Scientist: The target is the mitochondrial inner membrane protease ATP23 from Protostomia, possibly a single domain of it: MVKLLMAALKSSGCPIEINRHISCEDCRSRVNGGFDPTTNQIVVCQNNSSSRRLCCNVMAHELIHMFDFCRAKVDFTNLEHLACTEIRAANFMHCSYMSSMSDKGASLFHVKQRQQECVKKKAVMSIVMVRNVSEEEARKVVDKVFAKCHNDLEPFGRIPRRKSRDPERMLAEGYYYGYCN

The starting binder is a nanobody: EVQLQASGGGLVQAGGSLRLSCAASGRTYSLGYDAWFRQAPGKEREFVTAIRTTGGRTSYTDSVKGRFTISRDNAKNTVYLEMNSLKPEDTAVYYCATGPLLGSPSLYSPKSYDYWGQGTQVTVSS

Backbone model:
């Protein structure tokens, strides 16, 4: 995930320099990290990142915001723009079809519906954590832009499967699509 | 609800020093910016300095660079502005503010900050 996003950023004209674009900081509370568009930096909360896996998950989530910021004129004060990048981050990083399949007997329609509800729920929670808006307001915006943003699979082309060798396969697919040079 | 209380202003002679404090109560942003703005009589509110709520990044307007220092005490949820080598043109009401990381079009814009303190007067005499 992280390697593909870095390659996609380079191919889009926004190559990452670790010393410039990644800032390890001591954060209040139990937040793990964030993207700062004013400095174009990913903040990793070093005091809350206890494992390589957690650090990589934080990095991948924030790299999705950085990629959206690179490829488009994202205005993070616009709730529709914020909702779109949060929908994309949740779709790639936090919601899998396999979690939805754990309810035995689920049809493909129900699996897809549960995955979409997971994405909506996580995007709403992400918005309310970073903006002074109600959950109801965030939900209205998420619902409004959901179909467009959930279907935007760049740079991956598909929803990644978790707990498998799928990240390696997606990296190989990135070379095929010209993101990984 | 977030409330900000600015204090520490006063009258000081040119070349003197002051330390402003901004104490926050309520739930503030875990990742965001805390800032100081100032407003001189008859002028618009202008950006002075900002600090990422982690303490890891600071920004200063050019006219205060090298003279003012912003810092945080995370345990007290308090932001400080140390003002040295004060000049008469630093005379203003100083406002503290806080805003989210992803809600800011610019550190310099008041629109980037959701919560504001009441202000504290700083007067620098010749």
């Amino acid at each position: 995930m992280v390697k593909l996003l870095m390659a996609a950023l380079k191919s889009s004209g926004c190559p990452i320099e670790i010393n410039r674009h990644i800032s390890c900081e001591d954060c209040r509370s139990r937040v793990n990290g964030g993207f700062d568009p004013t400095t174009n930096q990913i903040v990793v909360c070093q005091n809350n990142s206890s494992s390589r896996r957690l650090c990589c998950n934080v990095m991948a989530h924030e790299l999705i915001h950085m990629f959206d910021f690179c490829r488009a004129k994202v205005d993070f004060t616009n709730l529709e723009h914020l909702a779109c990048t949060e929908i994309r981050a949740a779709n790639f990083m936090h919601c899998s079809y396999m979690s939805s399949m754990s309810d035995k007997g689920a049809s493909l329609f129900h699996v897809k519906q549960r995955q979409q509800e997971c994405v909506k729920k996580k995007a709403v929670m992400s918005i309310v954590m970073v903006r002074n808006v109600s959950e109801e307001e965030a939900r209205k915006v998420v619902d409004k832009v959901f179909a467009k943003c959930h279907n935007d699979l760049e740079p991956f082309g598909r929803i990644p499967r978790r707990k498998s060798r799928d990240p390696e396969r997606m990296l190989a697919e990135g070379y095929y699509y010209g993101y990984c040079n | 609800e977030v409330q900000l209380q600015a204090s520490g202003g006063g009258l000081v002679q040119a070349g003197g020093s002051l330390r402003l404090s901004c104490a926050a109560s309520g739930r503030t942003y875990s990742l965001g910016y805390d800032a100081w703005f100032r407003q001189a009589p008859g002028k618009e509110r202008e950006f002075v300095t900002a600090i990422r709520t982690t303490g890891g990044r600071t920004s200063y307007t050019d006219s205060v660079k090298g003279r003012f220092t912003i810092s945080r005490d995370n345990a007290k949820n308090t932001v400080y502005l140390e003002m040295n080598s004060l000049k008469p043109e630093d005379t203003a009401v100083y406002y503290c503010a806080t805003g989210p990381l992803l809600g800011s079009p610019s550190l310099y814009s008041p629109k980037s900050y959701d919560y504001w303190g009441q202000g504290t007067q700083v007067t620098v005499s010749s």

Where do they meet?

Colleague: Numbering sequentially along each chain, the binder's CDR1 lies by target S29, V31 and D36. CDR2 faces target E25, D36 and T39, while CDR3 covers target G34 to T38 and reaches F76 and N132. All structures and binding effects here are computed, not measured.

Scientist: Consider R52K in the binder. Does it raise, lower, or preserve binding?

Colleague: It lowers predicted binding. In CDR2, R52 forms salt bridges with target E25 and D36, hydrogen-bonds to T39 and Q41, and rests against V43. With lysine, no reliable pose emerges. The charge survives, so the site probably needs arginine's broad, hydrogen-bonding guanidinium group.

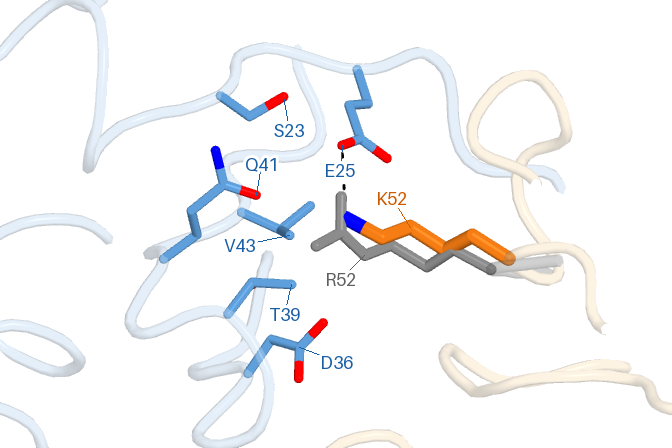
R52K by target E25, D36, T39 and Q41, with the old side chain gray, the new one orange and target residues blue. Each close-up shows one of several predicted models, with close polar atoms joined by dashes; the discussion ignores those that don't recur across predictions.

Scientist: Before I order R52Q, does it hurt binding?

Colleague: Yes, predicted binding suffers, and the pose is uncertain. Glutamine can hydrogen-bond, but it is shorter and cannot replace those salt bridges.

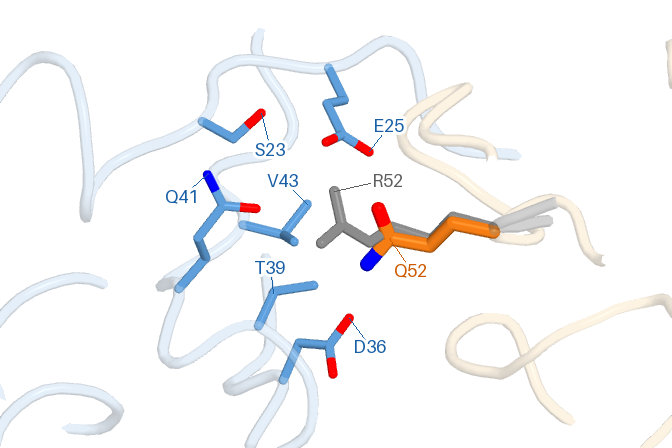
R52Q, overlaid on the earlier pose, near target E25, D36 and Q41.

Scientist: What's L101W likely to do?

Colleague: Likely nothing. This CDR3 leucine lies against target G34, F35 and D36; tryptophan keeps them and adds V43. Elsewhere, contacts are both gained and lost, so the extra bulk seems merely tolerated.

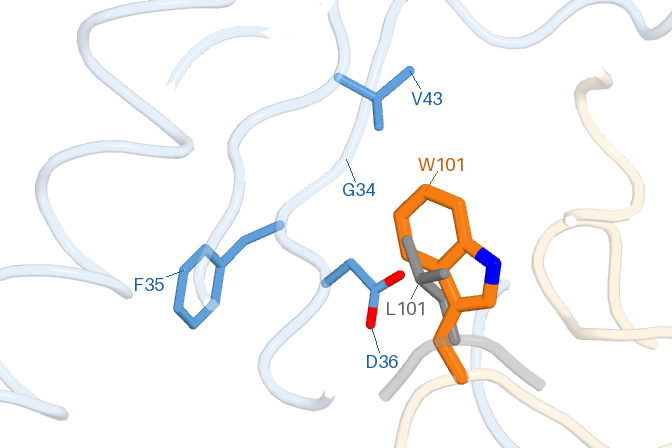
L101W against target G34, F35, D36 and V43.

Scientist: Is binding diminished in the G103N mutant?

Colleague: No, it is predicted to be undiminished. The CDR3 glycine only grazes target T77 and R131. Asparagine hydrogen-bonds to R131, but that may simply replace a bond to water.

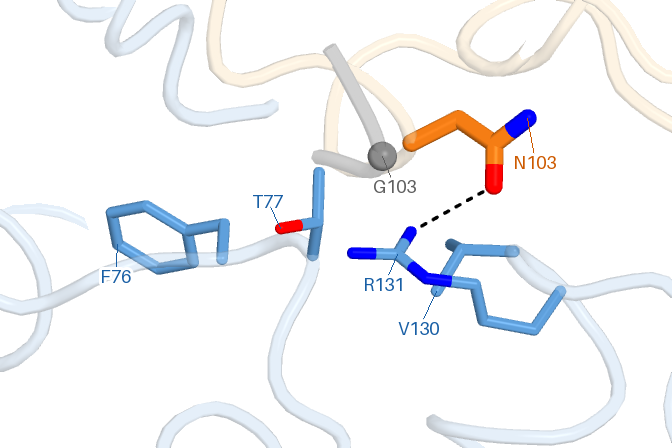
G103N near target T77 and R131.

Scientist: Does Y115N bind more tightly or more loosely than the running best?

Colleague: Neither; it is expected to bind about as well. The CDR3 tyrosine touches and hydrogen-bonds to target N132, whereas asparagine makes no lasting contact. That interaction looks dispensable.

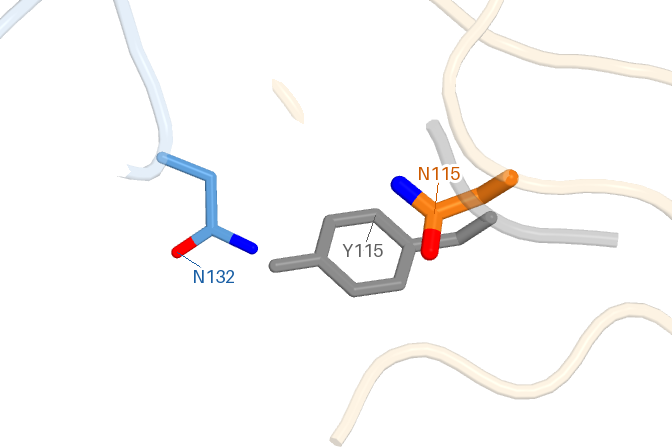
Y115N beside target N132.

Scientist: Does L31V/Y33N/Y115R push affinity up or down?

Colleague: Down, in the prediction. In CDR1, L31 nestles against target V31 and G33, and Y33 hydrogen-bonds to target D36. Shorter side chains may not reach, but with Y115 also replaced and no dependable pose, the cause stays open.

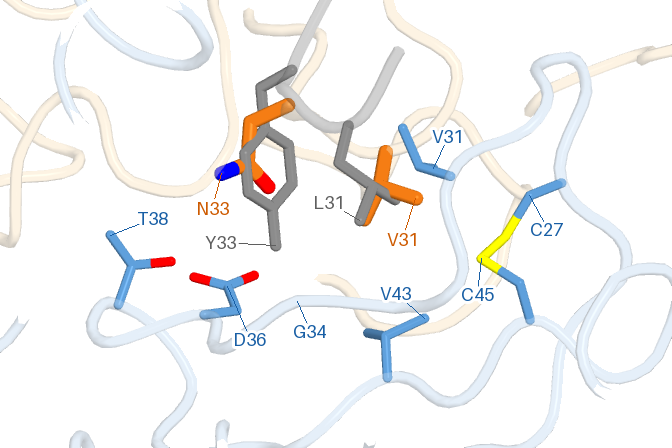
L31V/Y33N near target V31, G34 and D36.

Scientist: Take T28Y/R52N/S104Q. Is binding raised, lowered, or preserved?

Colleague: Lowered, as modelled, with no settled pose. Binder T28 in CDR1 has no stable contact, and S104 in CDR3 only brushes target T38 and T77. Losing R52 is the likeliest cause, given its single mutants.

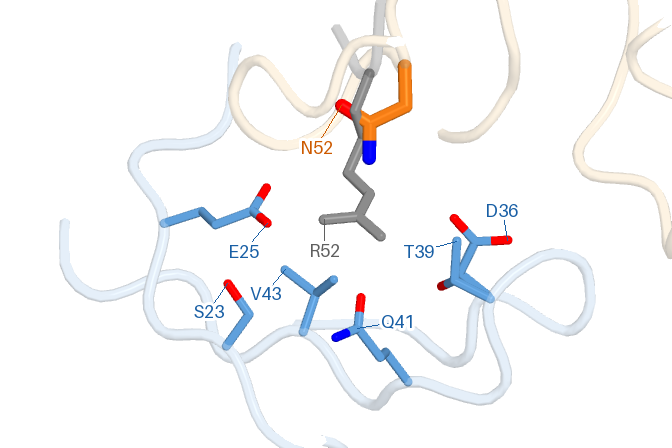
R52N among target E25, D36, T39 and Q41.

Scientist: Before S30V goes on the order sheet, does it hurt?

Colleague: No, it's predicted to be essentially neutral. The CDR1 serine hydrogen-bonds to target S29 and touches V31. Valine just leans on S29, so the hydroxyl appears optional.

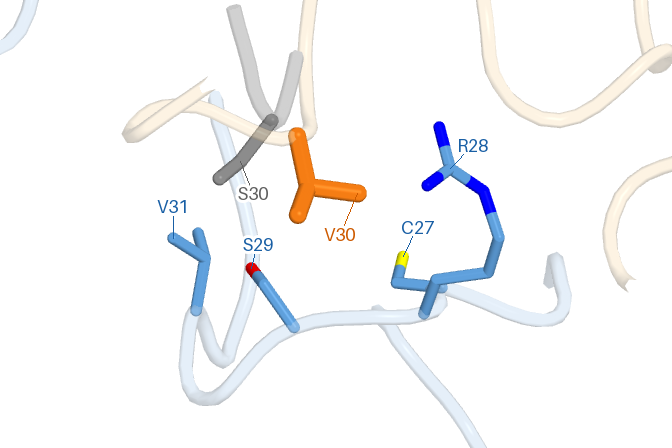
S30V beside target S29 and V31.

Scientist: What's Y29D/R52V/T54S likely to do to binding?

Colleague: Likely diminish it. Binder Y29 in CDR1 skims target V130 and N132, while T54 in CDR2 hydrogen-bonds to target E25. The mutant cannot be placed reliably. Removing R52's salt bridges could suffice, though the other mutations may contribute.

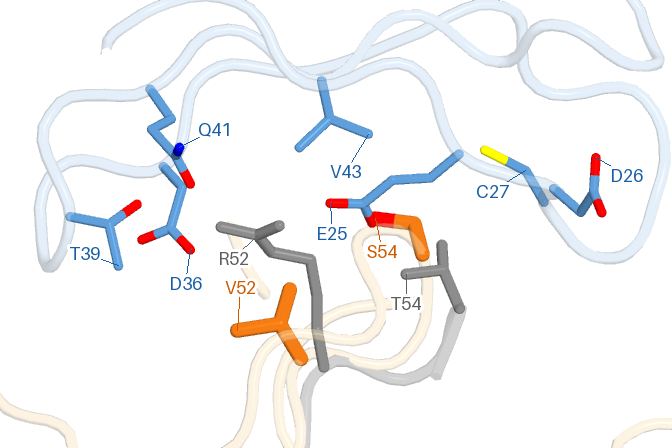
R52V/T54S, overlaid on the earlier pose, near target E25, C27 and D36.

Scientist: Is binding diminished with R57Y?

Colleague: No, predicted binding is enhanced, and this mutant replaces the start as the running best. Both side chains at this CDR2 position rest on target T39, though a flat ring may cover it better. Binder S30 also gains packing against target S29, and L31 against target C45.

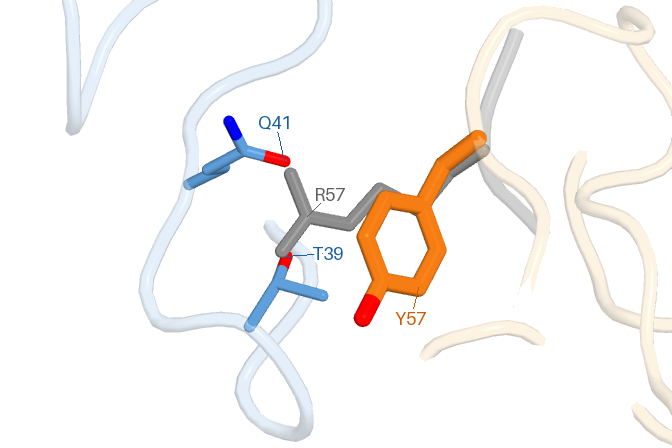
R57Y beside target T39 and Q41.

Scientist: On that background, does Y29V/L31K/L101W bind more tightly or more loosely?

Colleague: Neither, by prediction, so it isn't kept. Binder position 29 stays marginal. Lysine at 31 keeps target V31, trades V43 and C45 for G34 and V130, and hydrogen-bonds to the G33 backbone. Tryptophan adds target F35 and V43, while binder S30 shifts from target S29 to M129. Gains and losses may cancel.

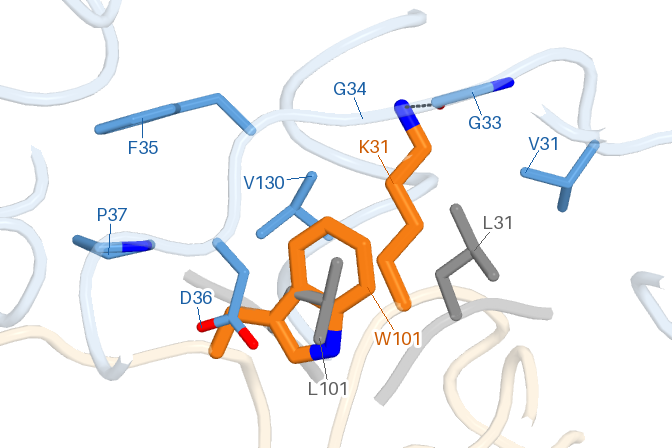
L31K/L101W near target V31, G33, F35 and V130.

Scientist: Does G103E move affinity up or down?

Colleague: Sharply down, the prediction says. Glycine sits lightly by target T77 and R131, and glutamate leaves no trustworthy pose. Since asparagine is tolerated in the starting design, I suspect charge or length rather than a need for glycine.

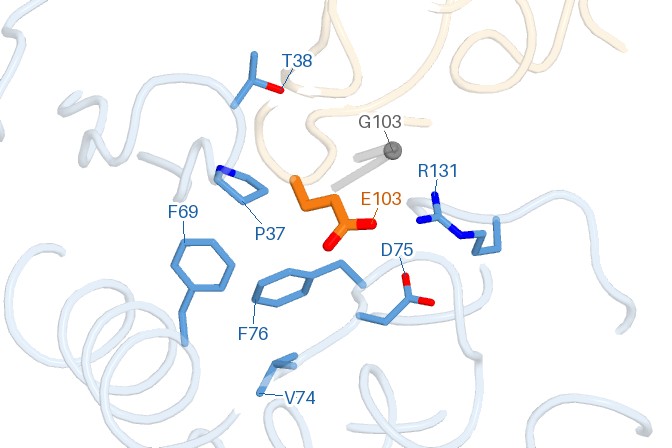
G103E, overlaid on the earlier pose, near target D75, F76 and R131.

Scientist: Consider Y29N/Y33R/T54L. Does it raise, lower, or preserve binding?

Colleague: It greatly lowers predicted binding, and the pose is unresolved. Binder Y29 hardly reaches target M129, but Y33 and T54 hydrogen-bond to target D36 and E25 respectively. Losing their hydroxyls may matter, although no mutation is isolated.

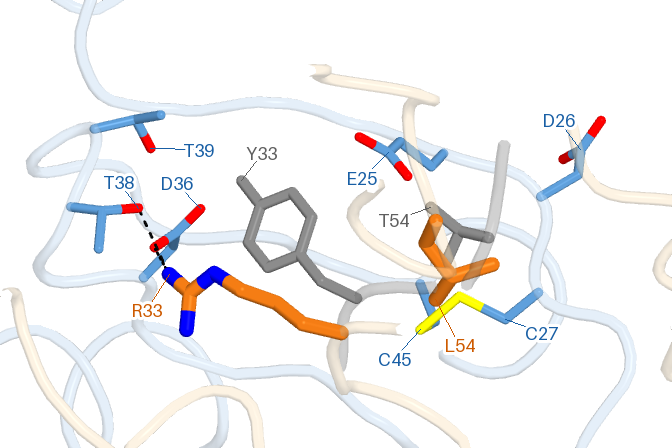
Y33R/T54L near target E25, C27 and D36.

Scientist: Before I order G99R, does it hurt binding?

Colleague: No, it's predicted to help a great deal, and it joins R57Y in the running best. The CDR3 glycine has no persistent contact, whereas arginine reaches out to hydrogen-bond with target T38. Binder L101 also gains target V43, and P105 gains target P37, suggesting a better-seated loop.

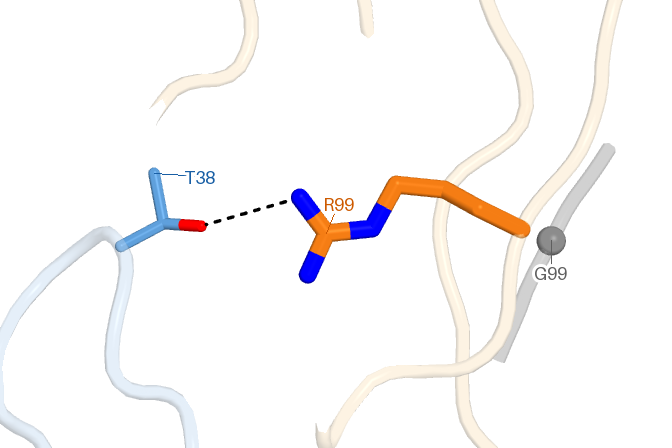
G99R beside target T38.

Scientist: What's P105Y likely to do?

Colleague: Likely diminish binding. Both residues at this CDR3 position touch target P37 and F69. However, binder L101 loses target V43, and L102 loses its backbone hydrogen bond to target R131 while gaining P37. Proline's rigidity may hold the loop in shape.

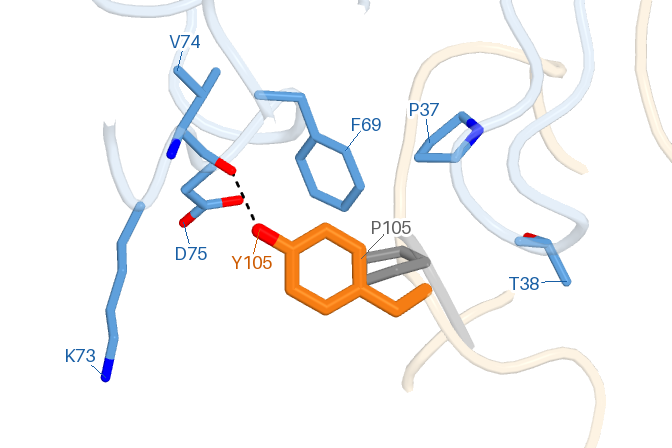
P105Y against target P37 and F69.

Scientist: Is binding diminished in D34M/T54S/S112N?

Colleague: No, it is enhanced in the prediction, and all three mutations enter the running best. Serine at 54 keeps threonine's hydrogen bond to target E25. Positions 34 in CDR1 and 112 in CDR3 make no consistent contact before or after. Hydrogen bonds appear from binder Y115 to target N132 and from the P105 backbone to target T38, but the contacts don't reveal which mutation helps.

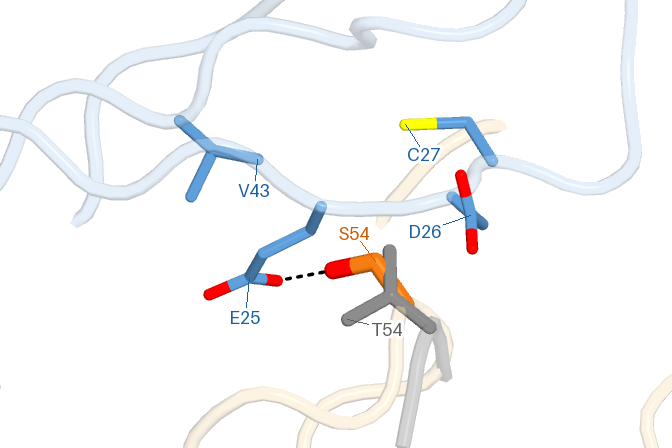
T54S near target E25, D26 and C27.

Scientist: Does L101R bind more tightly or more loosely than the running best?

Colleague: Far more loosely, as computed. Leucine covers target G34, F35 and D36, while arginine yields no credible pose. Tryptophan is tolerated in earlier designs, so burying a charge seems a likelier problem than size.

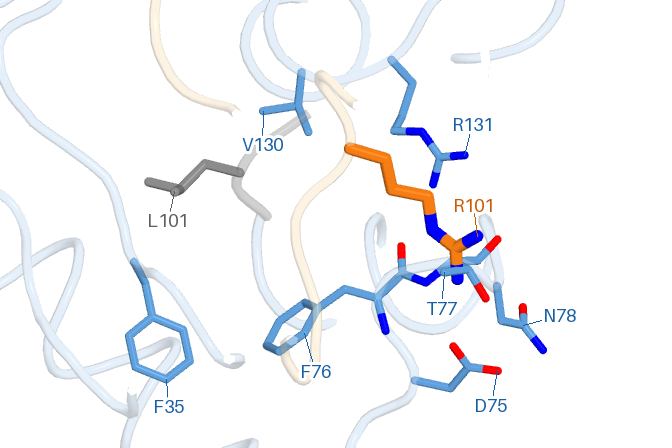
L101R, overlaid on the earlier pose, near target F35, F76 and R131.

Scientist: Which design comes out best overall?

Colleague: D34M/T54S/R57Y/G99R/S112N, which has a confidently modelled interface and is predicted to bind far better than the start: EVQLQASGGGLVQAGGSLRLSCAASGRTYSLGYMAWFRQAPGKEREFVTAIRTSGGYTSYTDSVKGRFTISRDNAKNTVYLEMNSLKPEDTAVYYCATRPLLGSPSLYSPKNYDYWGQGTQVTVSS

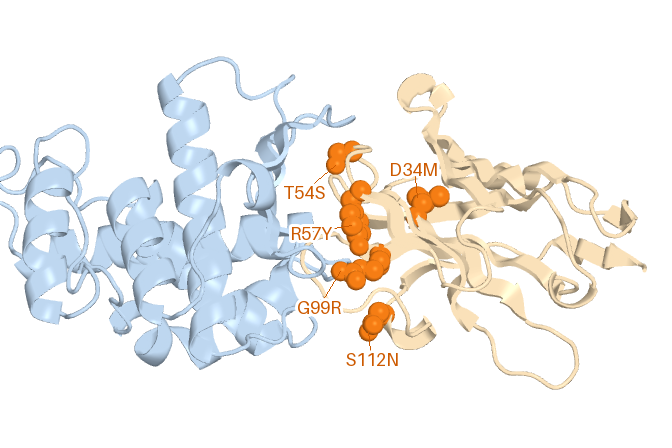
The final complex, with the target pale blue, the binder pale orange and mutated side chains as orange spheres.

Scientist: So what does this target want from a binder?

Colleague: The predictions favor arginine at binder position 52, bridging target E25 and D36, flanked by hydrogen-bonding Y33 and a small hydroxyl side chain at 54. They favor a hydrophobic residue at 101, alongside L102 on target F35 and F76, with proline at 105 and tyrosine at 57. Arginine at 99 brings a large predicted gain, although its bond to target T38 is not among the final design's contacts. D34M/T54S/S112N is supported only as a set.

Binder positions 30 and 115 look more forgiving. The predictions argue against replacing R52, even with lysine, against arginine at 101 or glutamate at 103, and against assuming that an extra contact means tighter binding.